# Side-chain replacements in a minibinder against a Streptomyces polyketide cyclase

The target was a polyketide cyclase from Streptomyces.

Target sequence: MEYTLPVNDPVAEDRVQLSRDELWTGLVAKATDPRPYVPAITECTVLSENPQGLVREIARDGDRFRETVVFDIGHRVSFRREDEKAVWTIDNVIDEDPTGALTLTFSGAFEREFAPSRLAAMRASMAETAARTLAVIRESAAA

Starting binder sequence: MEEVFKRLSPEFKEQMLEFYEEDRKELKKKIRESGKGGSSKDYIRHLARANQKIRILRRLLRK

Modelled complex:
Amino acid sequence: MEYTLPVNDPVAEDRVQLSRDELWTGLVAKATDPRPYVPAITECTVLSENPQGLVREIARDGDRFRETVVFDIGHRVSFRREDEKAVWTIDNVIDEDPTGALTLTFSGAFEREFAPSRLAAMRASMAETAARTLAVIRESAAA
Amino acid sequence: MEEVFKRLSPEFKEQMLEFYEEDRKELKKKIRESGKGGSSKDYIRHLARANQKIRILRRLLRK
């Protein structure tokens, strides 16, 4: 499943245009401390780091798990979970539409299949998280 | 912002610095080419923000 939103809404009412630089910085910030971006996450601890990414431990809605985060600098952050409770890959992608305008795409691949109503709720949550991520990045850029 | 960068390995900080330096180079080119459009104001703001990140990363890496 996936959700894409335009970064620089064509509503040109004095809104500053965000750059790939600003988006990337925000996605790195989210990877290292997701709490401002994902309210359900109450704790995040970075356990290890290397040039390609990091491993983090997350507390979310009473669940505690580890994610391996992989960076493609300026383009993509991948969050991978593989344990007894869940297997997933979630991507945050900076891309461009056919006109060259920046987009932000959140996608998820899950081992488990879900009922249609559950998928709809998950997609709505993904859309909300994407919108909030962009809003937080805009606040930082406006400062 | 500095707090985000402090958490990164020295190697990842170097890669981030290279990314921002390349972004700054491209922005300077765009400013030279664009003239007095509204796009120039955005590029100038983006350049200032890129410079800020570069300064922070260089200081954390002792450059």

All structures and changes in binding described here were computed predictions, not measurements.

## Round 1: R7H/F12V/Q15M

The starting design served as the first parent, the best binder so far. Its R7 hydrogen-bonded to the backbone of target T32, its F12 lay against target F71 and I73, and its Q15 also touched I73.

The R7H/F12V/Q15M variant was predicted to lose a great deal of affinity, and it could not be placed reliably on the target. Valine may have been too small to cover the nonpolar surface under the phenylalanine ring, although any of the three replacements could have contributed.

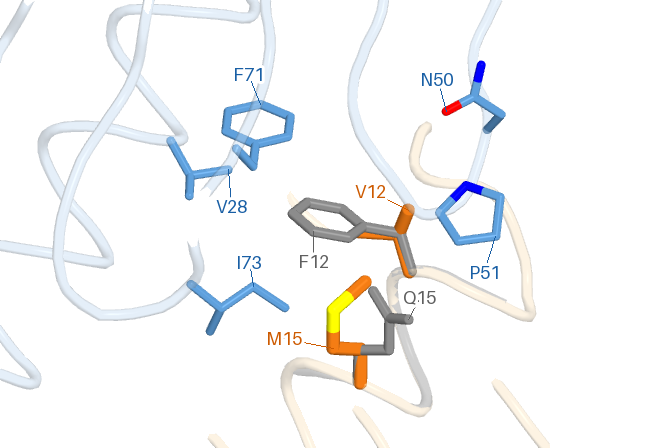
F12V and Q15M overlaid on the parent's pose near target P51, F71 and I73, with old side chains gray, new ones orange and target residues blue. Dashes in these pictures mark polar contacts in a single prediction; only those that persist from model to model count as bonds in the text.

## Round 2: M16H

M16, in the binder's second helix, rested against target V28. Given M16H, the variant was expected to fall far short of the parent in binding the target.

The histidine hydrogen-bonded to target W24 and touched W24 and I73, while binder F12 picked up target Q52 and G53. A polar ring pays a price for leaving water, and in these nonpolar surroundings the new hydrogen bond probably did not repay it.

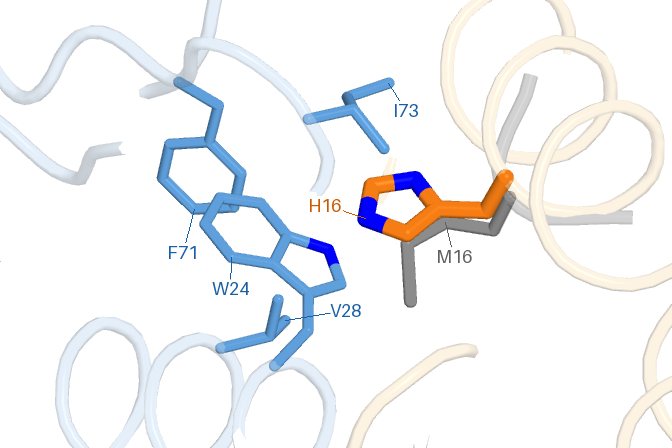
M16H among target W24, V28, F71 and I73.

## Round 3: L8F/A50L/K53Y

Binder L8, in the loop after the first helix, touched target V28. In the third helix, A50 only grazed target D21, while K53 formed a salt bridge with D21 and lay against target T25. With L8F/A50L/K53Y, the binder was predicted to bind the target better, and this variant became the parent.

F8 reached target T32, L54 and F71 as well as V28. L50 settled against target D21, and Y53 kept the T25 contact but gave up the salt bridge. Elsewhere, binder Q15 gained a hydrogen bond to the backbone of target P51, while binder D42 and R45 let go of target Q17. Better filling of a largely hydrophobic patch by F8 was a plausible reason for the gain, but the round did not separate the three replacements.

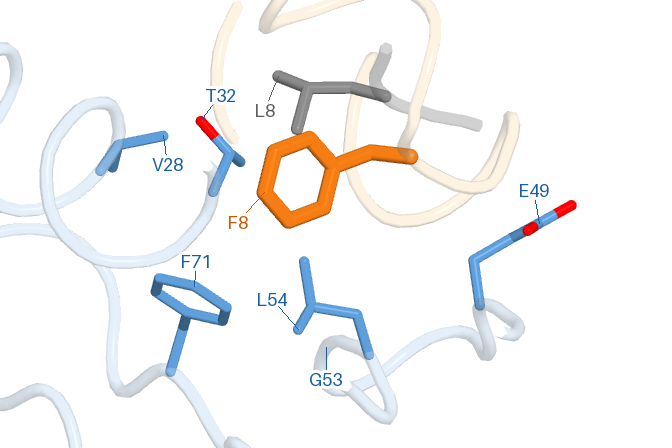
L8F with target V28, T32, L54 and F71.

## Round 4: R7H/R49V/L50N

In the new parent, R7 hydrogen-bonded to the backbone of target V46. Binder R49 made a salt bridge with target E22 and a hydrogen bond to the backbone of target A141, and L50 touched target D21.

The R7H/R49V/L50N variant suffered a large drop in predicted affinity, and no dependable model of the complex emerged. Valine could supply neither the charge nor the side-chain hydrogen bonds of R49, a likely cost, though the other replacements may have mattered too.

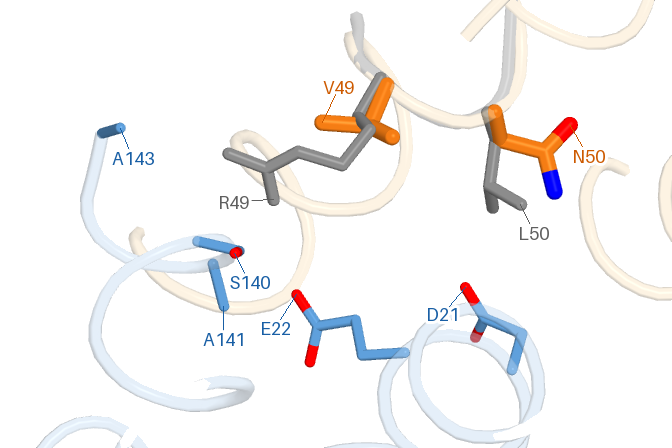
R49V and L50N overlaid on the parent's pose beside target D21, E22, A141 and A143.

## Round 5: V4N/R45Y/H46M

V4, in the binder's first helix, sat on target V28 and A29. In the third helix, R45 merely brushed the target's C-terminal alanines, whereas H46 hydrogen-bonded to target S19 and D21. Given V4N/R45Y/H46M, the variant was expected to trail the parent by a wide margin.

Its position on the target was uncertain. Asparagine brought a polar amide to a nonpolar contact, and methionine could not reproduce the histidine's hydrogen bonds. Either mismatch, or the new tyrosine, might have been responsible.

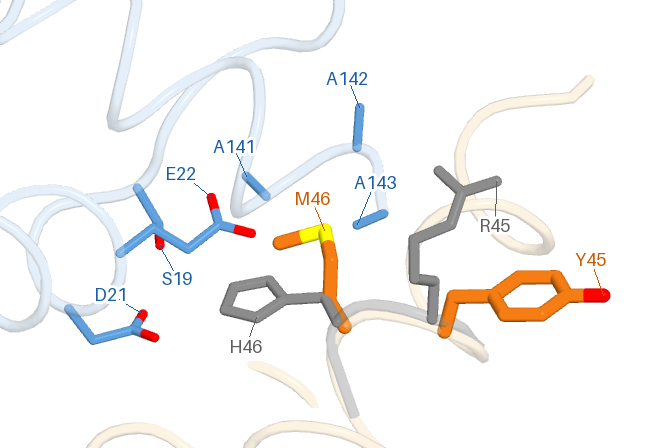
H46M and R45Y overlaid on the parent's pose near target S19, D21, E22 and A141.

## Round 6: D42Q

D42, in the third helix, had no lasting contact with the target in this parent. With D42Q, the binder was predicted to bind worse.

The longer, neutral glutamine reached target Q17 and hydrogen-bonded to its backbone, but binder V4 came away from target V28 and A29. A polar contact at the edge seemed to have been gained at the expense of more useful hydrophobic packing.

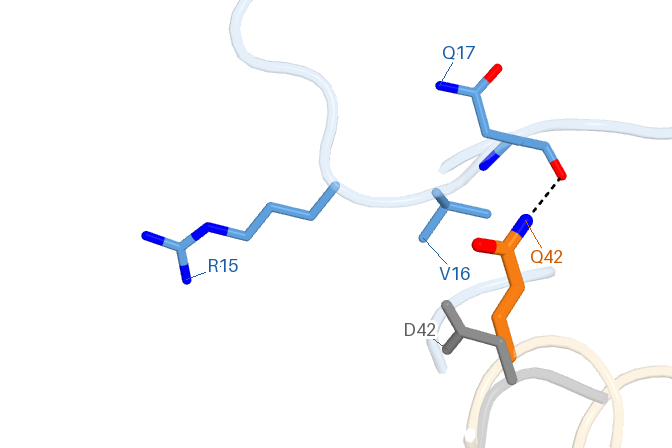
D42Q beside target R15, V16 and Q17.

## Round 7: M1S/V4Y/M16L

Binder M1 touched target T25, V4 lay on target V28 and A29, and M16 fitted against target W24, V28 and I73. The M1S/V4Y/M16L variant was computed to lose much of its affinity.

No trustworthy bound arrangement was found. Tyrosine may have been too bulky for the valine's place, branched leucine may have fitted less well than flexible methionine, or serine may have been too short. These effects could not be told apart.

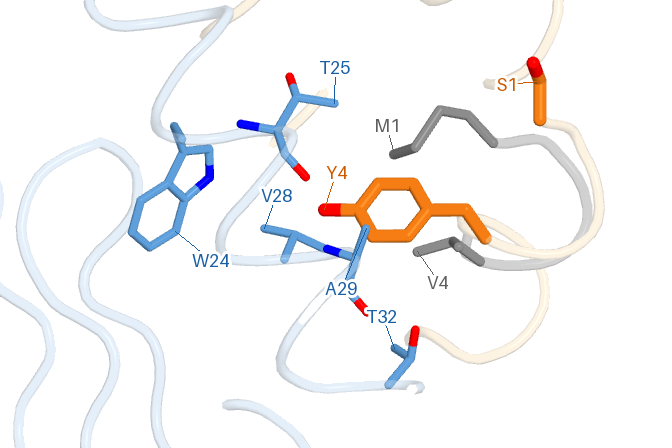
V4Y and M1S overlaid on the parent's pose near target T25, V28 and A29.

## Round 8: M1Y/R7M/Q15E

The parent's M1 rested on target T25, while its R7 and Q15 hydrogen-bonded to the target backbone at V46 and P51, respectively. Given M1Y/R7M/Q15E, the variant was expected to fall well below the parent in binding.

The complex could not be modelled with confidence. Neither methionine nor a charged glutamate can donate a side-chain hydrogen bond to a backbone carbonyl, which offered one explanation without ruling out a cost from M1Y.

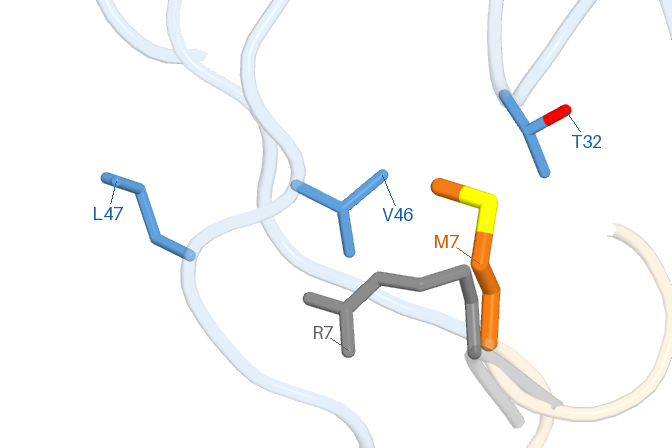
R7M overlaid on the parent's pose near target T32, V46 and L47.

## Round 9: D23E

D23, in the binder's second helix, lay against target D21, putting like charges close together. With D23E, the binder was predicted to bind better, and the replacement was carried forward alongside L8F/A50L/K53Y.

E23 still touched target D21 and still brought a negative charge near it, so the contacts did not explain the gain. The extra methylene may have given the carboxylate more freedom, or glutamate's greater preference for helices may have steadied the binder.

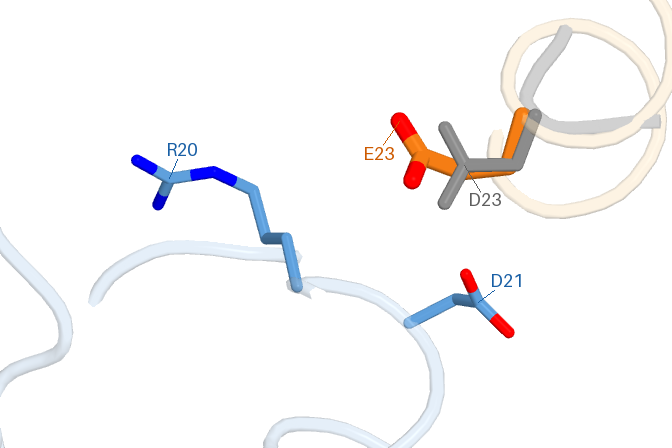
D23E beside target R20 and D21.

## Round 10: S39R/Y43L/H46Q

Binder S39, in a loop, and Y43, in the third helix, made no consistent contact with the target, while H46 hydrogen-bonded to target S19 and D21. The S39R/Y43L/H46Q variant was predicted to keep about the same affinity, and the parent was retained.

R39 hydrogen-bonded to the backbone of target R15, and L43 remained out of steady contact. Binder Q46, D42 and R45 all bonded to the backbone of target Q17, but binder R49 lost its salt bridge with target E22. The gains and losses apparently balanced.

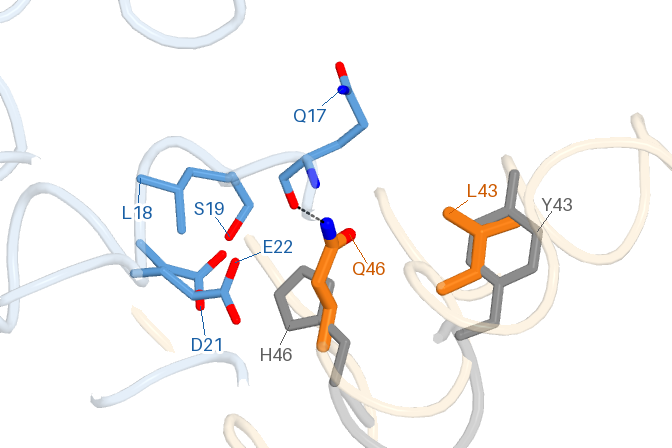
H46Q and Y43L with target Q17, S19, D21 and E22.

## Round 11: R7K/F19W/Y53I

In this parent, R7 hydrogen-bonded to the backbone of target T32 and touched target V46. Binder F19, in the second helix, nestled among target R20, D21, W24, I73 and G74, and Y53 lay on target T25. Given R7K/F19W/Y53I, the variant was expected to be a much weaker binder than the parent.

It found no convincing placement. Tryptophan may have overfilled the space around F19, although the loss of arginine's guanidinium group or of the tyrosine ring could also have hurt.

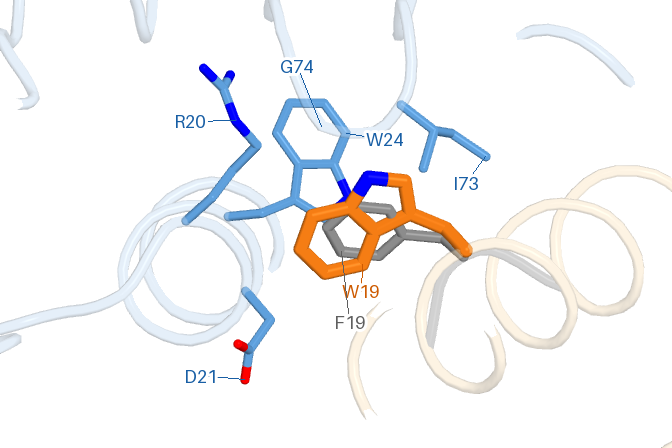
F19W overlaid on the parent's pose among target R20, D21, W24, I73 and G74.

## Round 12: S9L/E11Y/R45L

Binder S9, in the first connecting loop, hydrogen-bonded to the backbone of target N50. Nearby E11 touched target P51, while R45 only skimmed the target. With S9L/E11Y/R45L, the binder was predicted to bind far worse.

The bound structure was too uncertain to interpret. Replacing a small hydrogen-bonding serine with leucine may have spoiled the loop's fit, but that replacement was not tested alone.

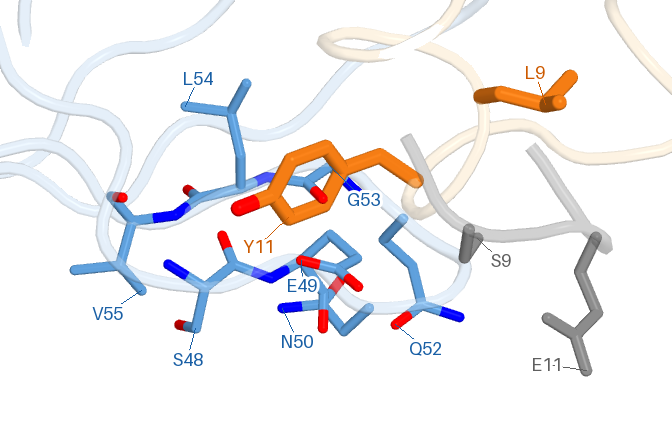
E11Y and S9L overlaid on the parent's pose near target E49, N50 and Q52.

## Round 13: M16H

M16H was tried again, this time in a parent whose M16 touched target W24, V28 and I73. The variant was predicted to lose affinity.

H16 again hydrogen-bonded to target W24 and touched I73, but it lacked the V28 contact. Binder V4 slid from target V28 and A29 to T32, which binder F8 no longer reached. Losses in both backgrounds suggested that this site suited a flexible nonpolar side chain better than a polar ring.

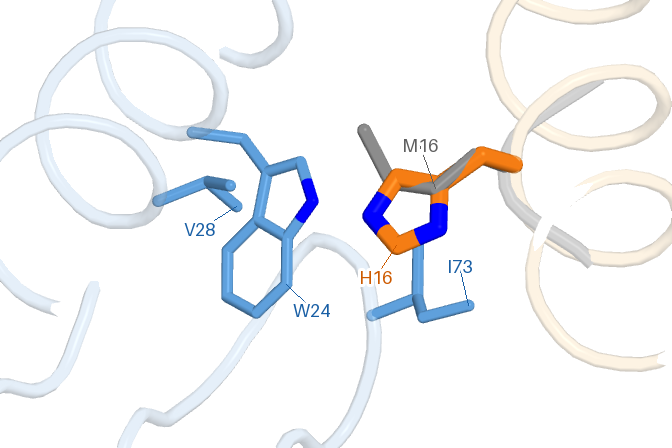
M16H with target W24, V28 and I73.

## Round 14: F8M

Binder F8 spanned target V28, T32, L54 and F71. Given F8M, the variant was expected to roughly equal the parent in binding, and F8 stayed.

M8 held on to target L54 and F71. Binder F12 gained contact with target V28 as binder V4 and M16 lost it, and V4 reached target T32. Neighbouring side chains seemed able to compensate, so an aromatic ring was evidently not essential here.

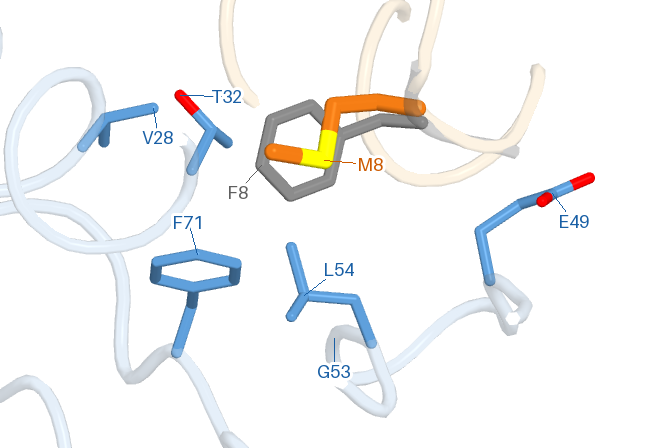
F8M with target V28, T32, L54 and F71.

## Round 15: F8Y

F8Y added a hydroxyl to the same ring, which lay against target V28, T32, L54 and F71. With this replacement, the binder was predicted to bind much worse.

No reliable complex was obtained. Since both phenylalanine and methionine were accommodated, the likeliest inference was that the hydroxyl met a lack of room or was buried without a hydrogen-bond partner.

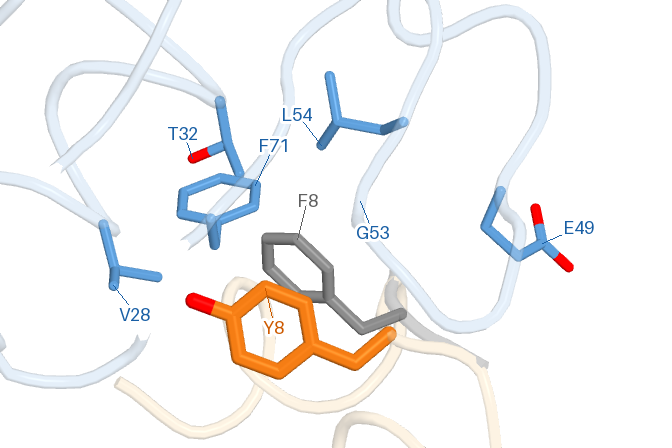
F8Y overlaid on the parent's pose among target V28, T32, L54 and F71.

## Round 16: E11L

E11, early in the binder's second helix, leaned on target P51. The E11L variant was computed to lose affinity.

L11 made no lasting contact with the target. Binder S9 also stopped packing against target N50, Q15 lost its hydrogen bond to target P51, and M16 left target V28. The glutamate may have helped to position its neighbours in a way that leucine did not.

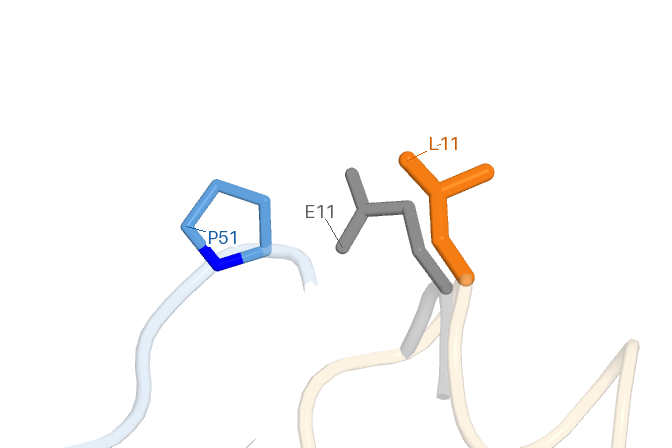
E11L beside target P51.

## Round 17: H46Q

H46Q was now made alone, replacing the histidine that hydrogen-bonded to target S19 and D21. The variant was expected to be about level with the parent in binding, and it was not carried forward.

As in round 10, binder Q46, D42 and R45 bonded to the backbone of target Q17, while the salt bridge from binder R49 to target E22 disappeared. H46Q was therefore enough to produce this alternative polar network, and S39R/Y43L had apparently added little.

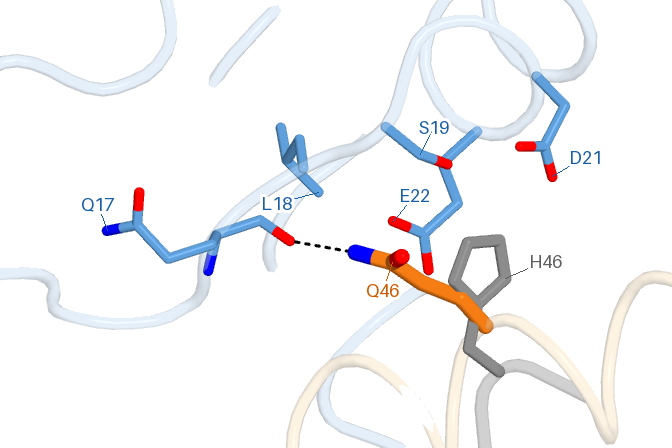
H46Q with target Q17, S19, D21 and E22.

## Round 18: E11F/F12Y/F19Y

Along the binder's second helix, E11 touched target P51, F12 covered target F71 and I73, and F19 met target R20, D21, W24, I73 and G74. With E11F/F12Y/F19Y, the binder was predicted to bind worse.

The binder shifted on the target. F11 lay along target E49, N50 and P51, Y12 left target I73 and hydrogen-bonded to the backbone of target G53, and Y19 kept most of the old contacts. Binder M1 reached target E22, S140 and A141, but V4 lost target V28 and A29, and R7 lost target V46. Together, the replacements probably displaced the first helix from a better fit.

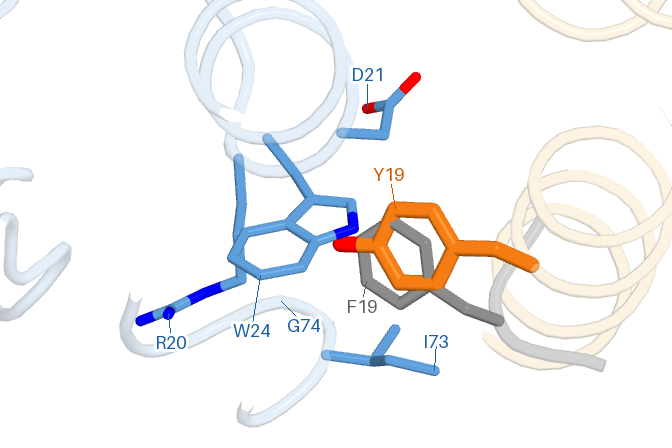
F19Y among target R20, D21, W24, I73 and G74.

## The resulting design and what the predictions favored

The best design was the parent established in round 9. It carried L8F/D23E/A50L/K53Y, had a confidently modelled interface, and was predicted to bind far better than the starting design.

Final binder sequence: MEEVFKRFSPEFKEQMLEFYEEERKELKKKIRESGKGGSSKDYIRHLARLNQYIRILRRLLRK

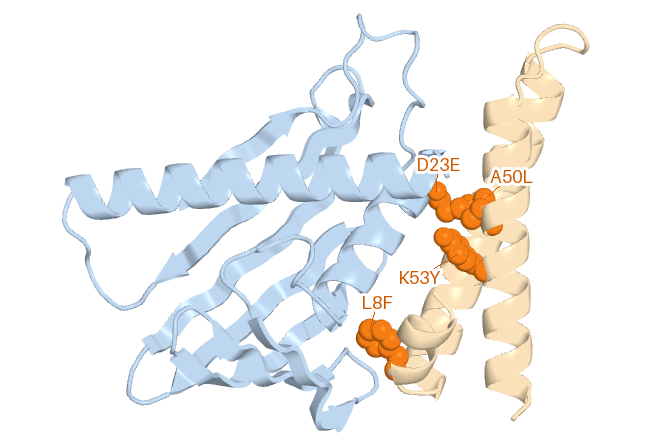
The whole final complex, with the target pale blue, the binder pale orange and the side chains that differ from the start as orange spheres.

The predictions favored a nonpolar binder face, made of V4, F8, F12, M16 and F19, over target W24, V28, A29, L54, F71 and I73. Position 8 accepted phenylalanine or methionine but not tyrosine, and position 16 preferred methionine to histidine. Keeping a small hydrophobic residue at 4 and phenylalanines at 12 and 19 also looked prudent, although that evidence came only from combined replacements.

Around this face, the favored binder used R7, S9 and Q15 to hydrogen-bond to the target backbone, and kept glutamate rather than leucine at 11. Near target S19, D21 and E22, the predictions preferred glutamate to aspartate at binder position 23 and accepted histidine or glutamine at 46. Binder R49 reached target E22 and the C-terminus, while L50 and Y53, which arrived together with F8, covered target D21 and T25.

The main things to avoid were polar groups at positions 8 and 16 and replacements that drew V4 away from both V28 and A29 on the target. In these predictions, a new hydrogen bond did not make up for the loss of that packing.